Stepwise replacements in a minibinder against a Spiroplasma EIIA protein

The target was the ascorbate-specific PTS system EIIA component from Spiroplasma.

Target sequence: MKLFDKKLINYTDQLVSDWQTGVHLGSQLLINHGYVTPDFPEKVIKITNELGPYYVIAPQLALLHINVDPAILKTGISFTYFKNPIIFKDEPKYYVNFCLALAAVDGDSHMGLLQAVATLFTNQQFLQDLKNCSSQKELVKIIKKYDK

Starting minibinder: MSLEERKERLKEFVKEEAPLMTDSQIDKVVDKFVDKPPAEARILVKGYLHYKGVDEEKFKAFRKNQ

Co-folded model of the target and the binder:
């Protein structure tokens, strides 16, 4: 796996009661592994309140991120697969199953991760295999197959 | 699709995402990503425009209808 690290991948069937809970859950891998502080999801929520869900970048796909900030400790990216989608707005284009969280210590690292995300999440076979994913083991297998 | 058609379609998308951007600013963003497949370019534009707000006040101004 090139873009993702196995420890930063999680499949959950947890129900998400509101989008703010979704942002916290989608940030938890980066928090737990020391990539960001707990301020990271709070700042995402603050920006969401100002700009809307700016991080919904494609169907089913969110890329949670903030600009360079003291809350970012290391460069990395996480993938939380929500079987039960986060609903950022009551419109299908804002239903998110693929919740990525991106931490970057500088702009070049940010753009490098963004480019890799754009390539992977426009691969139609990858998206089709994700649609059929039903477990953590399947998710890791799928990502290993396409993230070369 | 021709390069000019790809540029025009991506330019339309950038205008939708950042309606207060000048034509000069839009052309710079288009030139940065137009060599990518269209679906990829759209993701890159969205991510770039928001991240470009390392100057967040400039990005907010691009989106405000003032």
């Amino acid at each position: 796996m090139k873009l993702f690290d196995k420890k930063l991948i999680n499949y959950t069937d947890q129900l998400v009661s509101d989008w703010q809970t979704g942002v916290h859950l989608g940030s938890q891998l980066l928090i737990n592994h020391g990539y960001v502080t707990p301020d990271f999801p709070e700042k995402v929520i603050k920006i969401t309140n100002e700009l809307g869900p700016y991080y919904v970048i494609a169907p089913q796909l969110a890329l949670l991120h903030i600009n360079v900030d003291p809350a970012i400790l290391k460069t990395g990216i996480s993938f939380t697969y929500f079987k039960n989608p986060i609903i950022f707005k009551d419109e299908p284009k804002y239903y998110v199953n693929f919740c990525l969280a991106l931490a970057a210590v500088d702009g070049d690292s940010h753009m490098g991760l963004l480019q890799a995300v754009a390539t992977l999440f426009t691969n139609q076979q990858f998206l089709q295999d994700l649609k059929n994913c039903s477990s953590q083991k399947e998710l890791v297998k799928i990502i290993k197959k396409y993230d070369k | 699709m021709s390069l000019e058609e790809r540029k025009e379609r991506l330019k339309e998308f950038v205008k939708e995402e950042a309606p207060l951007m000048t034509d000069s600013q839009i052309d710079k963003v288009v030139d940065k990503f137009v060599d990518k497949p269209p679906a990829e370019a759209r993701i890159l534009v969205k991510g770039y425009l928001h991240y470009k707000g390392v100057d967040e006040e400039k990005f907010k101004a691009f989106r405000k209808n003032q």

Every structure and outcome below reflects a computed view of the interface, and none was measured in a laboratory.

1. Bearing the K32L and D55S replacements, the binder was predicted to bind more strongly, and it became the current lead. On the binder's third helix, Asp55 had lacked a steady partner, whereas the smaller, neutral Ser55 hydrogen-bonded to target Asn67. Binder position 32, on the second helix, made no lasting target contact as lysine or leucine. The serine was the more visible change, but the two effects were not separated.

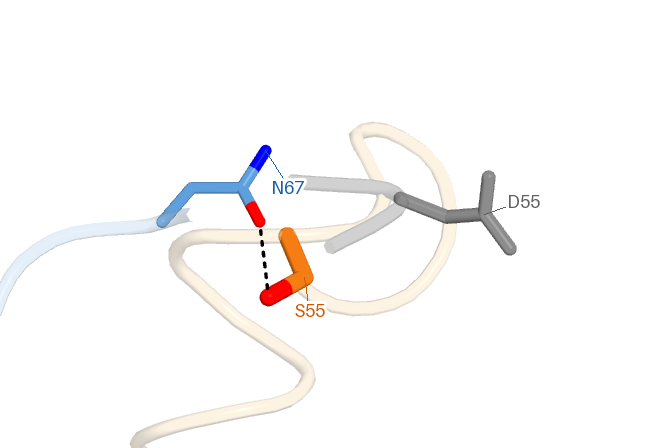
D55S near target Asn67, with the old binder laid onto the new pose, the old side chain in gray, the new one in orange and the target residue in blue. Only one of the repeated predictions is pictured each time, with dashes for its possible hydrogen bonds; the text follows the consensus of the predictions, so the two can differ.

2. Q25E with K46R was worth a look, because it hardly moved predicted binding. On the third helix, binder Lys46 had rested against target Ile57 and hydrogen-bonded to the backbone of target Val56. Arg46 kept that packing and shifted the bond to the Ile57 backbone. Binder position 25, on the second helix, had no steady partner either way. The current lead stayed.

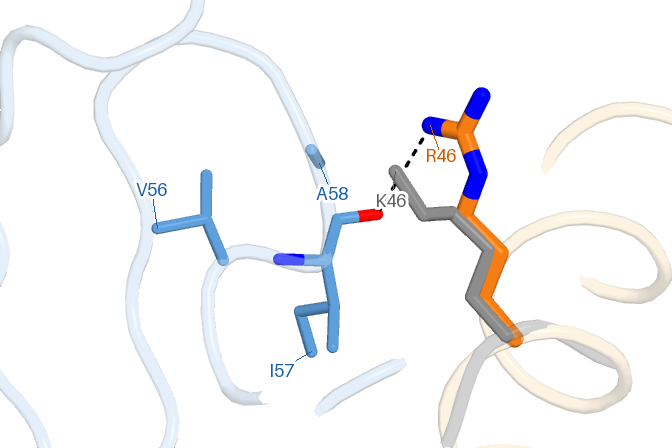
K46R beside target Val56, Ile57 and Ala58.

3. I43Y with Q66R was predicted to strongly disfavor complex formation, and the pair was dropped. Binder Ile43, on the third helix, had nestled against target Ala58, Ala118 and Thr122, while the binder's terminal Gln66 only grazed target Lys89. The variant could not be placed reliably. A rigid, bulky tyrosine may have fitted poorly among those small side chains, though Q66R could also have contributed.

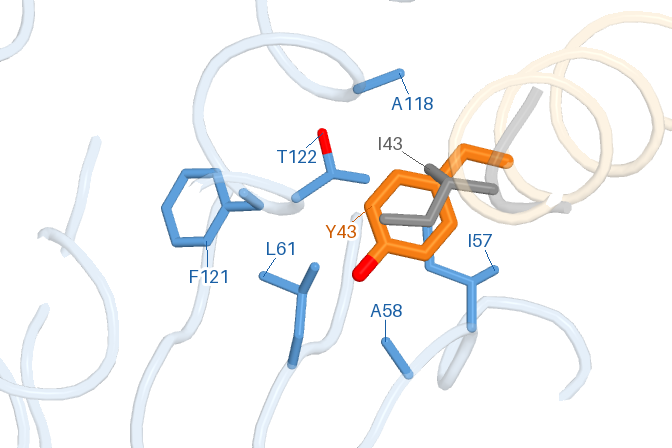
I43Y among target Ile57, Ala58, Leu61, Ala118, Phe121 and Thr122.

4. Carrying K46R and E56D, the binder was expected to bind more tightly, and both replacements entered the current lead. Binder Arg46 again lay against target Ile57 and moved its hydrogen bond from the backbone of Val56 to that of Ile57. Binder loop position 56 had no steady target contact before or after. Since the same shift brought no gain in round 2, the contacts alone did not explain this one.

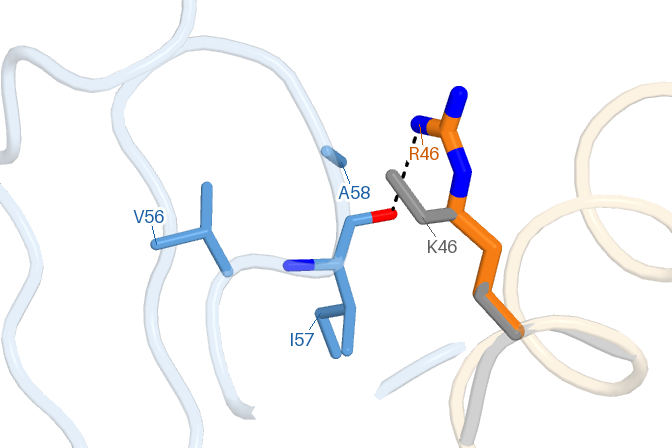
K46R with target Val56, Ile57 and Ala58.

5. H50I with K64M merited attention, because it sharply impaired predicted binding. Binder His50, on the third helix, had hydrogen-bonded to the backbone of target Tyr54 and pressed against Tyr54 and Ile57. Ile50 touched target Tyr54 and His65, but its side chain had no hydrogen-bond donor, a plausible source of the loss. Binder loop position 64 made no steady contact in either form. Neither replacement was kept.

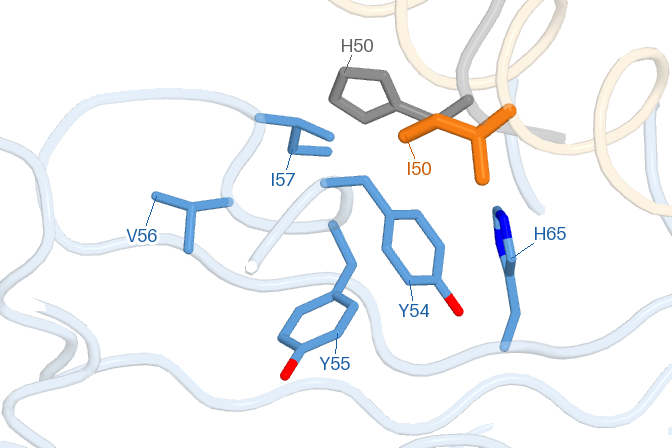
H50I near target Tyr54, Tyr55, Val56, Ile57 and His65.

6. P19D with F62L was computed to leave complex formation essentially unaffected, so the current lead stood. Neither binder position, 19 in a loop or 62 on the fourth helix, engaged the target steadily before or after. Elsewhere, binder Lys60 gained a salt bridge to target Glu50, while binder Glu40 lost its packing against target Thr122.

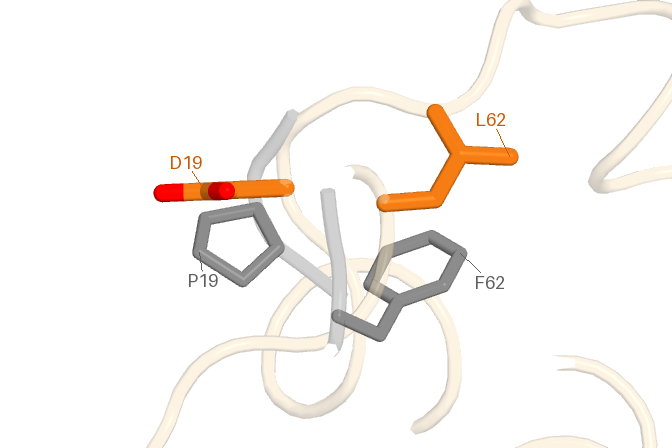
F62L and P19D, with no target residue near enough to draw.

7. With E40S and Y51I on its third helix, the binder was predicted to bind far less strongly, and the variant was set aside. Binder Glu40 had spanned target Ala118, Thr119 and Thr122, hydrogen-bonding to Thr119; the short Ser40 offered only a bond to Thr122. Binder Tyr51 had met target His65, Gly107 and His110, and Ile51 exchanged Gly107 for Leu114. Binder Arg46 also lost its bond to the target backbone. New contacts from binder His50 and Val54 apparently could not compensate.

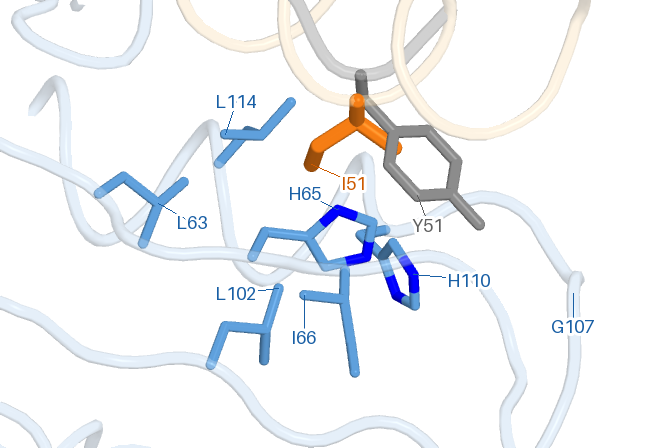
Y51I among target residues including His65, Gly107, His110 and Leu114.

8. K36I with R46K deserved a look, because it greatly weakened modelled binding. Binder Lys36, in a loop, had no steady partner, whereas binder Arg46 had held target Ile57 by both packing and a backbone hydrogen bond. No trustworthy pose emerged for the variant, which was discarded. Lysine preserved the charge but may have been a poor substitute for arginine's broad guanidinium group; a hydrophobic residue in the loop could also have hurt.

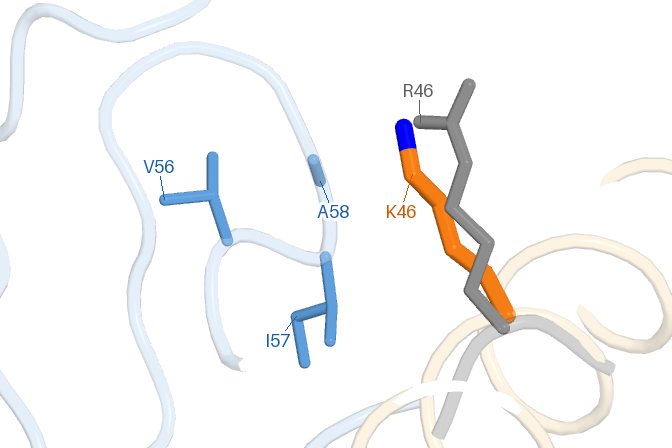
R46K near target Val56, Ile57 and Ala58, with the variant laid onto the earlier design's pose.

9. A39G with R63A was expected to leave complex formation about the same, and neither was retained. On the third helix, binder Ala39 had leaned on target Thr122, which glycine only brushed. Binder loop position 63 skimmed target Leu51 as either arginine or alanine, and binder Lys64 gained a contact with that leucine. The two original side chains seemed to add little, or the new contact made up for them.

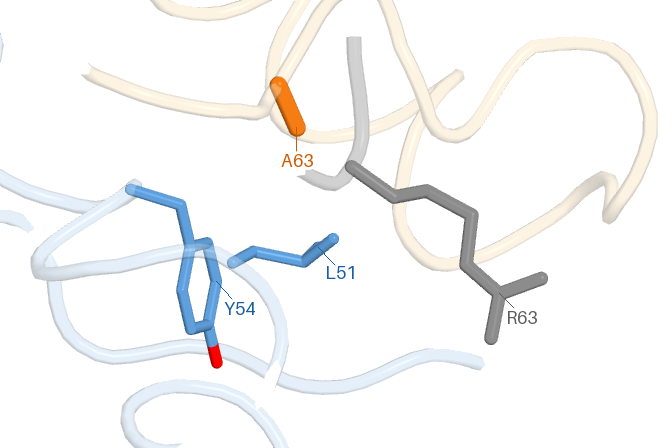
R63A near target Leu51 and Tyr54, with the old binder laid onto the new pose.

10. Bearing L20G and Q25E, the binder showed stronger predicted binding and became the current lead. Neither binder position, 20 in a loop or 25 on the second helix, had a steady target contact before or after, and binder Glu40 lost its packing against target Thr122. The contacts did not explain the gain. Glycine might have eased a turn in the binder's own fold, but that remained conjecture.

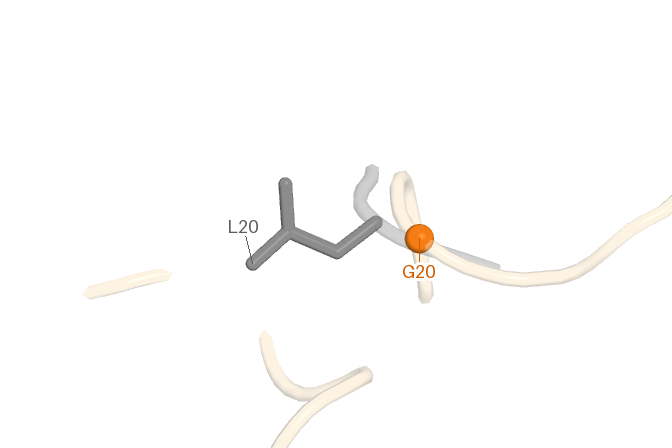
L20G, with no target residue close enough to show.

11. I43M with L44V was worth examining, because it left predicted binding much as it was. On the third helix, flexible binder Met43 kept target Ala118 and Thr122, lost Ala58 and reached Ile57, Leu61 and Phe121. Binder Leu44 had covered target Leu114, Gln115 and Ala118, but the shorter valine retained only Gln115, to which binder Lys36 now hydrogen-bonded. Gains may have offset losses. The current lead was unchanged.

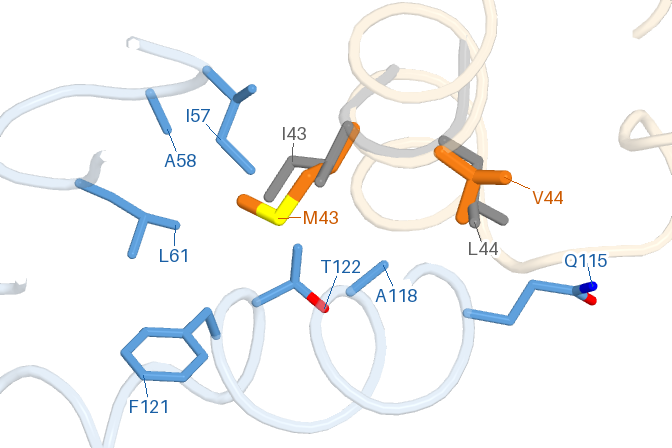
I43M and L44V facing target residues including Ile57, Leu61, Gln115, Ala118 and Phe121.

12. H50W with Y51F was predicted to disfavor complex formation and was not carried forward. Binder Trp50 spread over target Ile47, Tyr54, Tyr55 and His65, hydrogen-bonding to the backbone of target Leu63 instead of Tyr54. Binder Phe51, lacking the hydroxyl, left target Gly107 and added Leu63 and Leu102. Meanwhile, binder Arg46 lost its bond to the target backbone, and binder Val54 and Ser55 lost contacts. The broader hydrophobic packing seemed to come at the neighbors' expense.

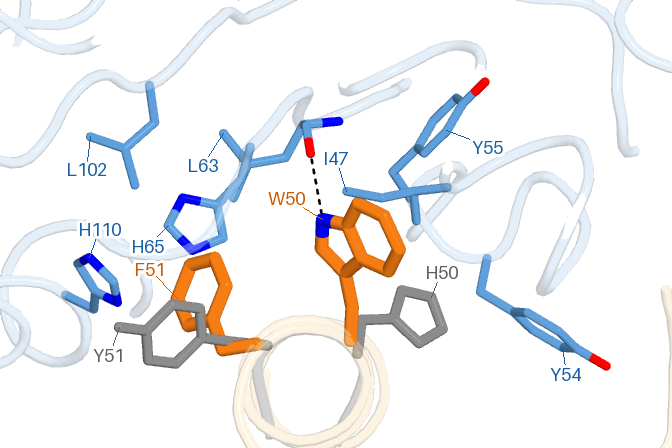
Y51F and H50W among target residues including Tyr54, Leu63, His65 and His110.

13. Carrying R46K and S55D, both returns to starting residues, the binder was expected to bind much more weakly, and the current lead stood. Binder Lys46 still touched target Ile57 but made no backbone hydrogen bond. Binder Ser55 had by now simply rested against target Asn67; Asp55 kept that contact and added a hydrogen bond. Binder His50 and Tyr51 lost target Ile57 and His65, respectively. A bond to Asn67 was evidently no guarantee of a better design.

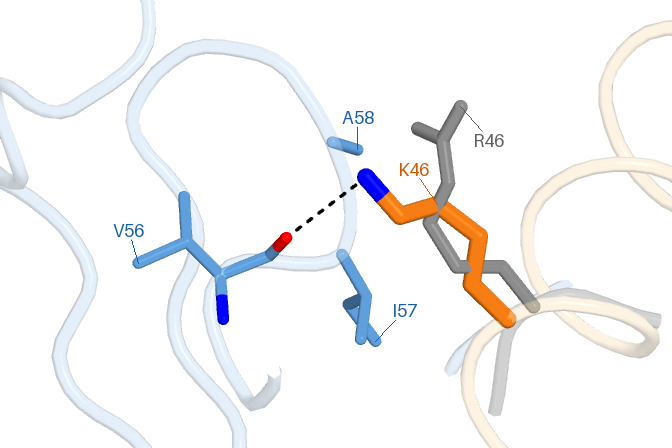
R46K beside target Val56, Ile57 and Ala58.

14. E40Q with S55D merited a look, because it severely impaired computed binding. Binder Gln40 kept its packing and added target Thr122, but lost the hydrogen bond to target Thr119. Binder Asp55 again bonded to target Asn67, while binder Arg46 lost its bond to the target backbone and binder His50 and Tyr51 shed contacts. Taken with round 13, this hinted that a carboxylate at 55 unsettled the helix's seating, though S55D was never tested alone. Both replacements were dropped.

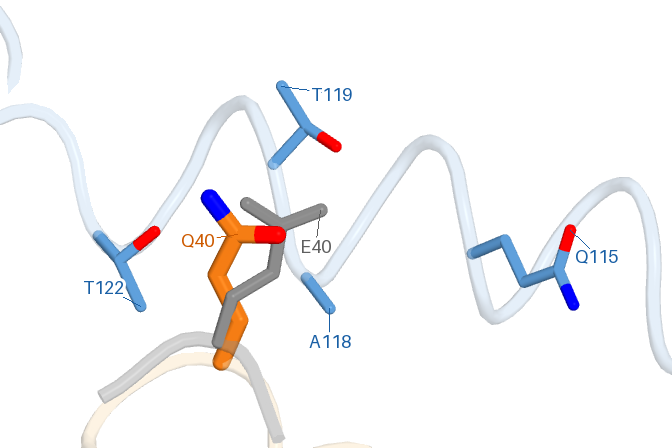
E40Q facing target Gln115, Ala118, Thr119 and Thr122.

15. K36N with R46L was predicted to heavily disfavor complex formation, and the pair was discarded. Binder Lys36 had no steady contact to lose, but leucine at binder position 46 could not supply arginine's hydrogen bond to the backbone of target Ile57. That was a plausible cause, although the variant had no dependable pose in which to check it.

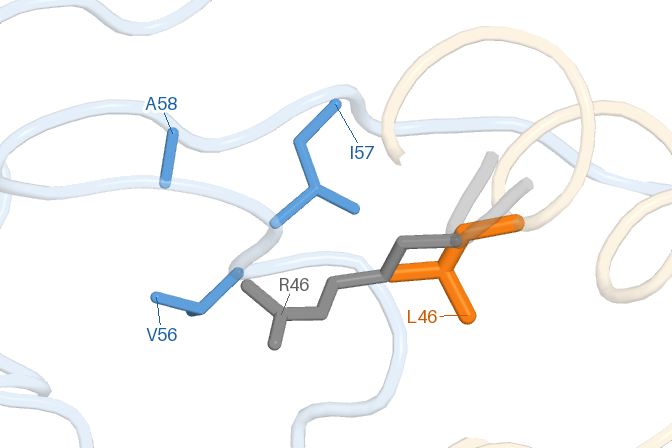
R46L near target Val56, Ile57 and Ala58.

16. Bearing K36I and R46K, now alongside Gly20 and Glu25, the binder was predicted to bind far less strongly, and the current lead remained. As in round 8, the variant gave up the arginine that had gripped target Ile57, and its placement was uncertain. The replacements from round 10 did not rescue this pair.

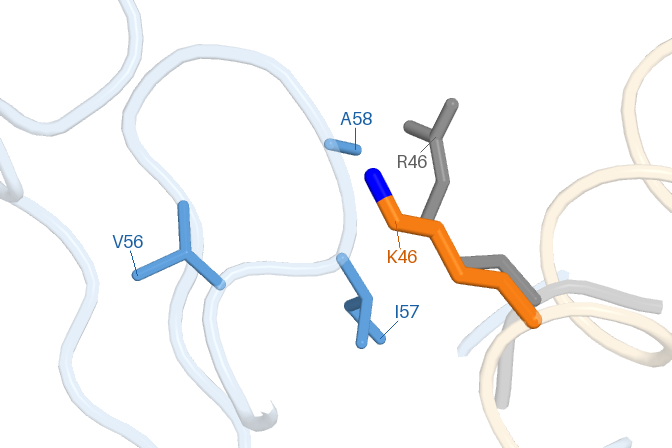
R46K with target Val56, Ile57 and Ala58, the variant laid onto the earlier design's pose.

The best design overall came from round 10 and carried L20G, Q25E, K32L, K46R, D55S and E56D. It was predicted to bind far better than the start, through a confidently modelled interface.

Final sequence: MSLEERKERLKEFVKEEAPGMTDSEIDKVVDLFVDKPPAEARILVRGYLHYKGVSDEKFKAFRKNQ

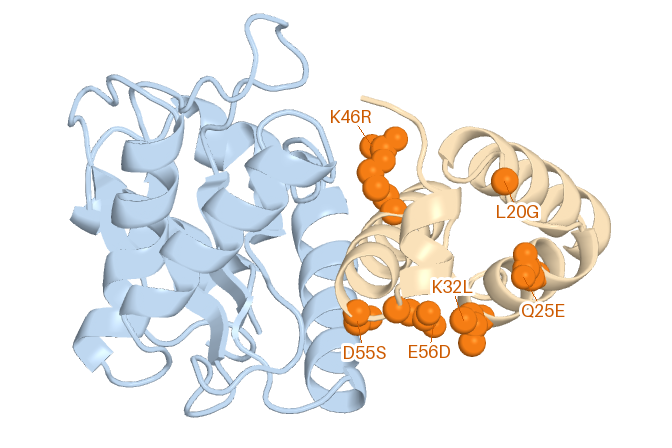
The whole final complex, with the target in pale blue, the binder in pale orange and side chains that differ from the start as orange spheres.

Against this target, the predictions favored an interface carried by the binder's third helix, with polar side chains in reach of specific partners: Arg46 for the backbone of target Ile57, His50 for the backbone of target Tyr54, and Glu40 for target Thr119. Between them, binder positions 43 and 44 suited nonaromatic hydrophobic residues around target Ala118. Binder Tyr51 fitted against target His65, Gly107 and His110, and a small, neutral residue at binder position 55 sat well beside target Asn67. Binder Phe33 and Tyr48 covered target Met111 but were never varied.

The predictions disfavored variants that gave up Arg46, restored Asp55, put tyrosine at 43, or replaced Glu40, His50 or Tyr51 on the binder, even when new contacts appeared. Because every round paired two replacements, these preferences remained inferences. Overall, they favored close hydrophobic packing that left the hydrogen bonds to the target's backbone intact.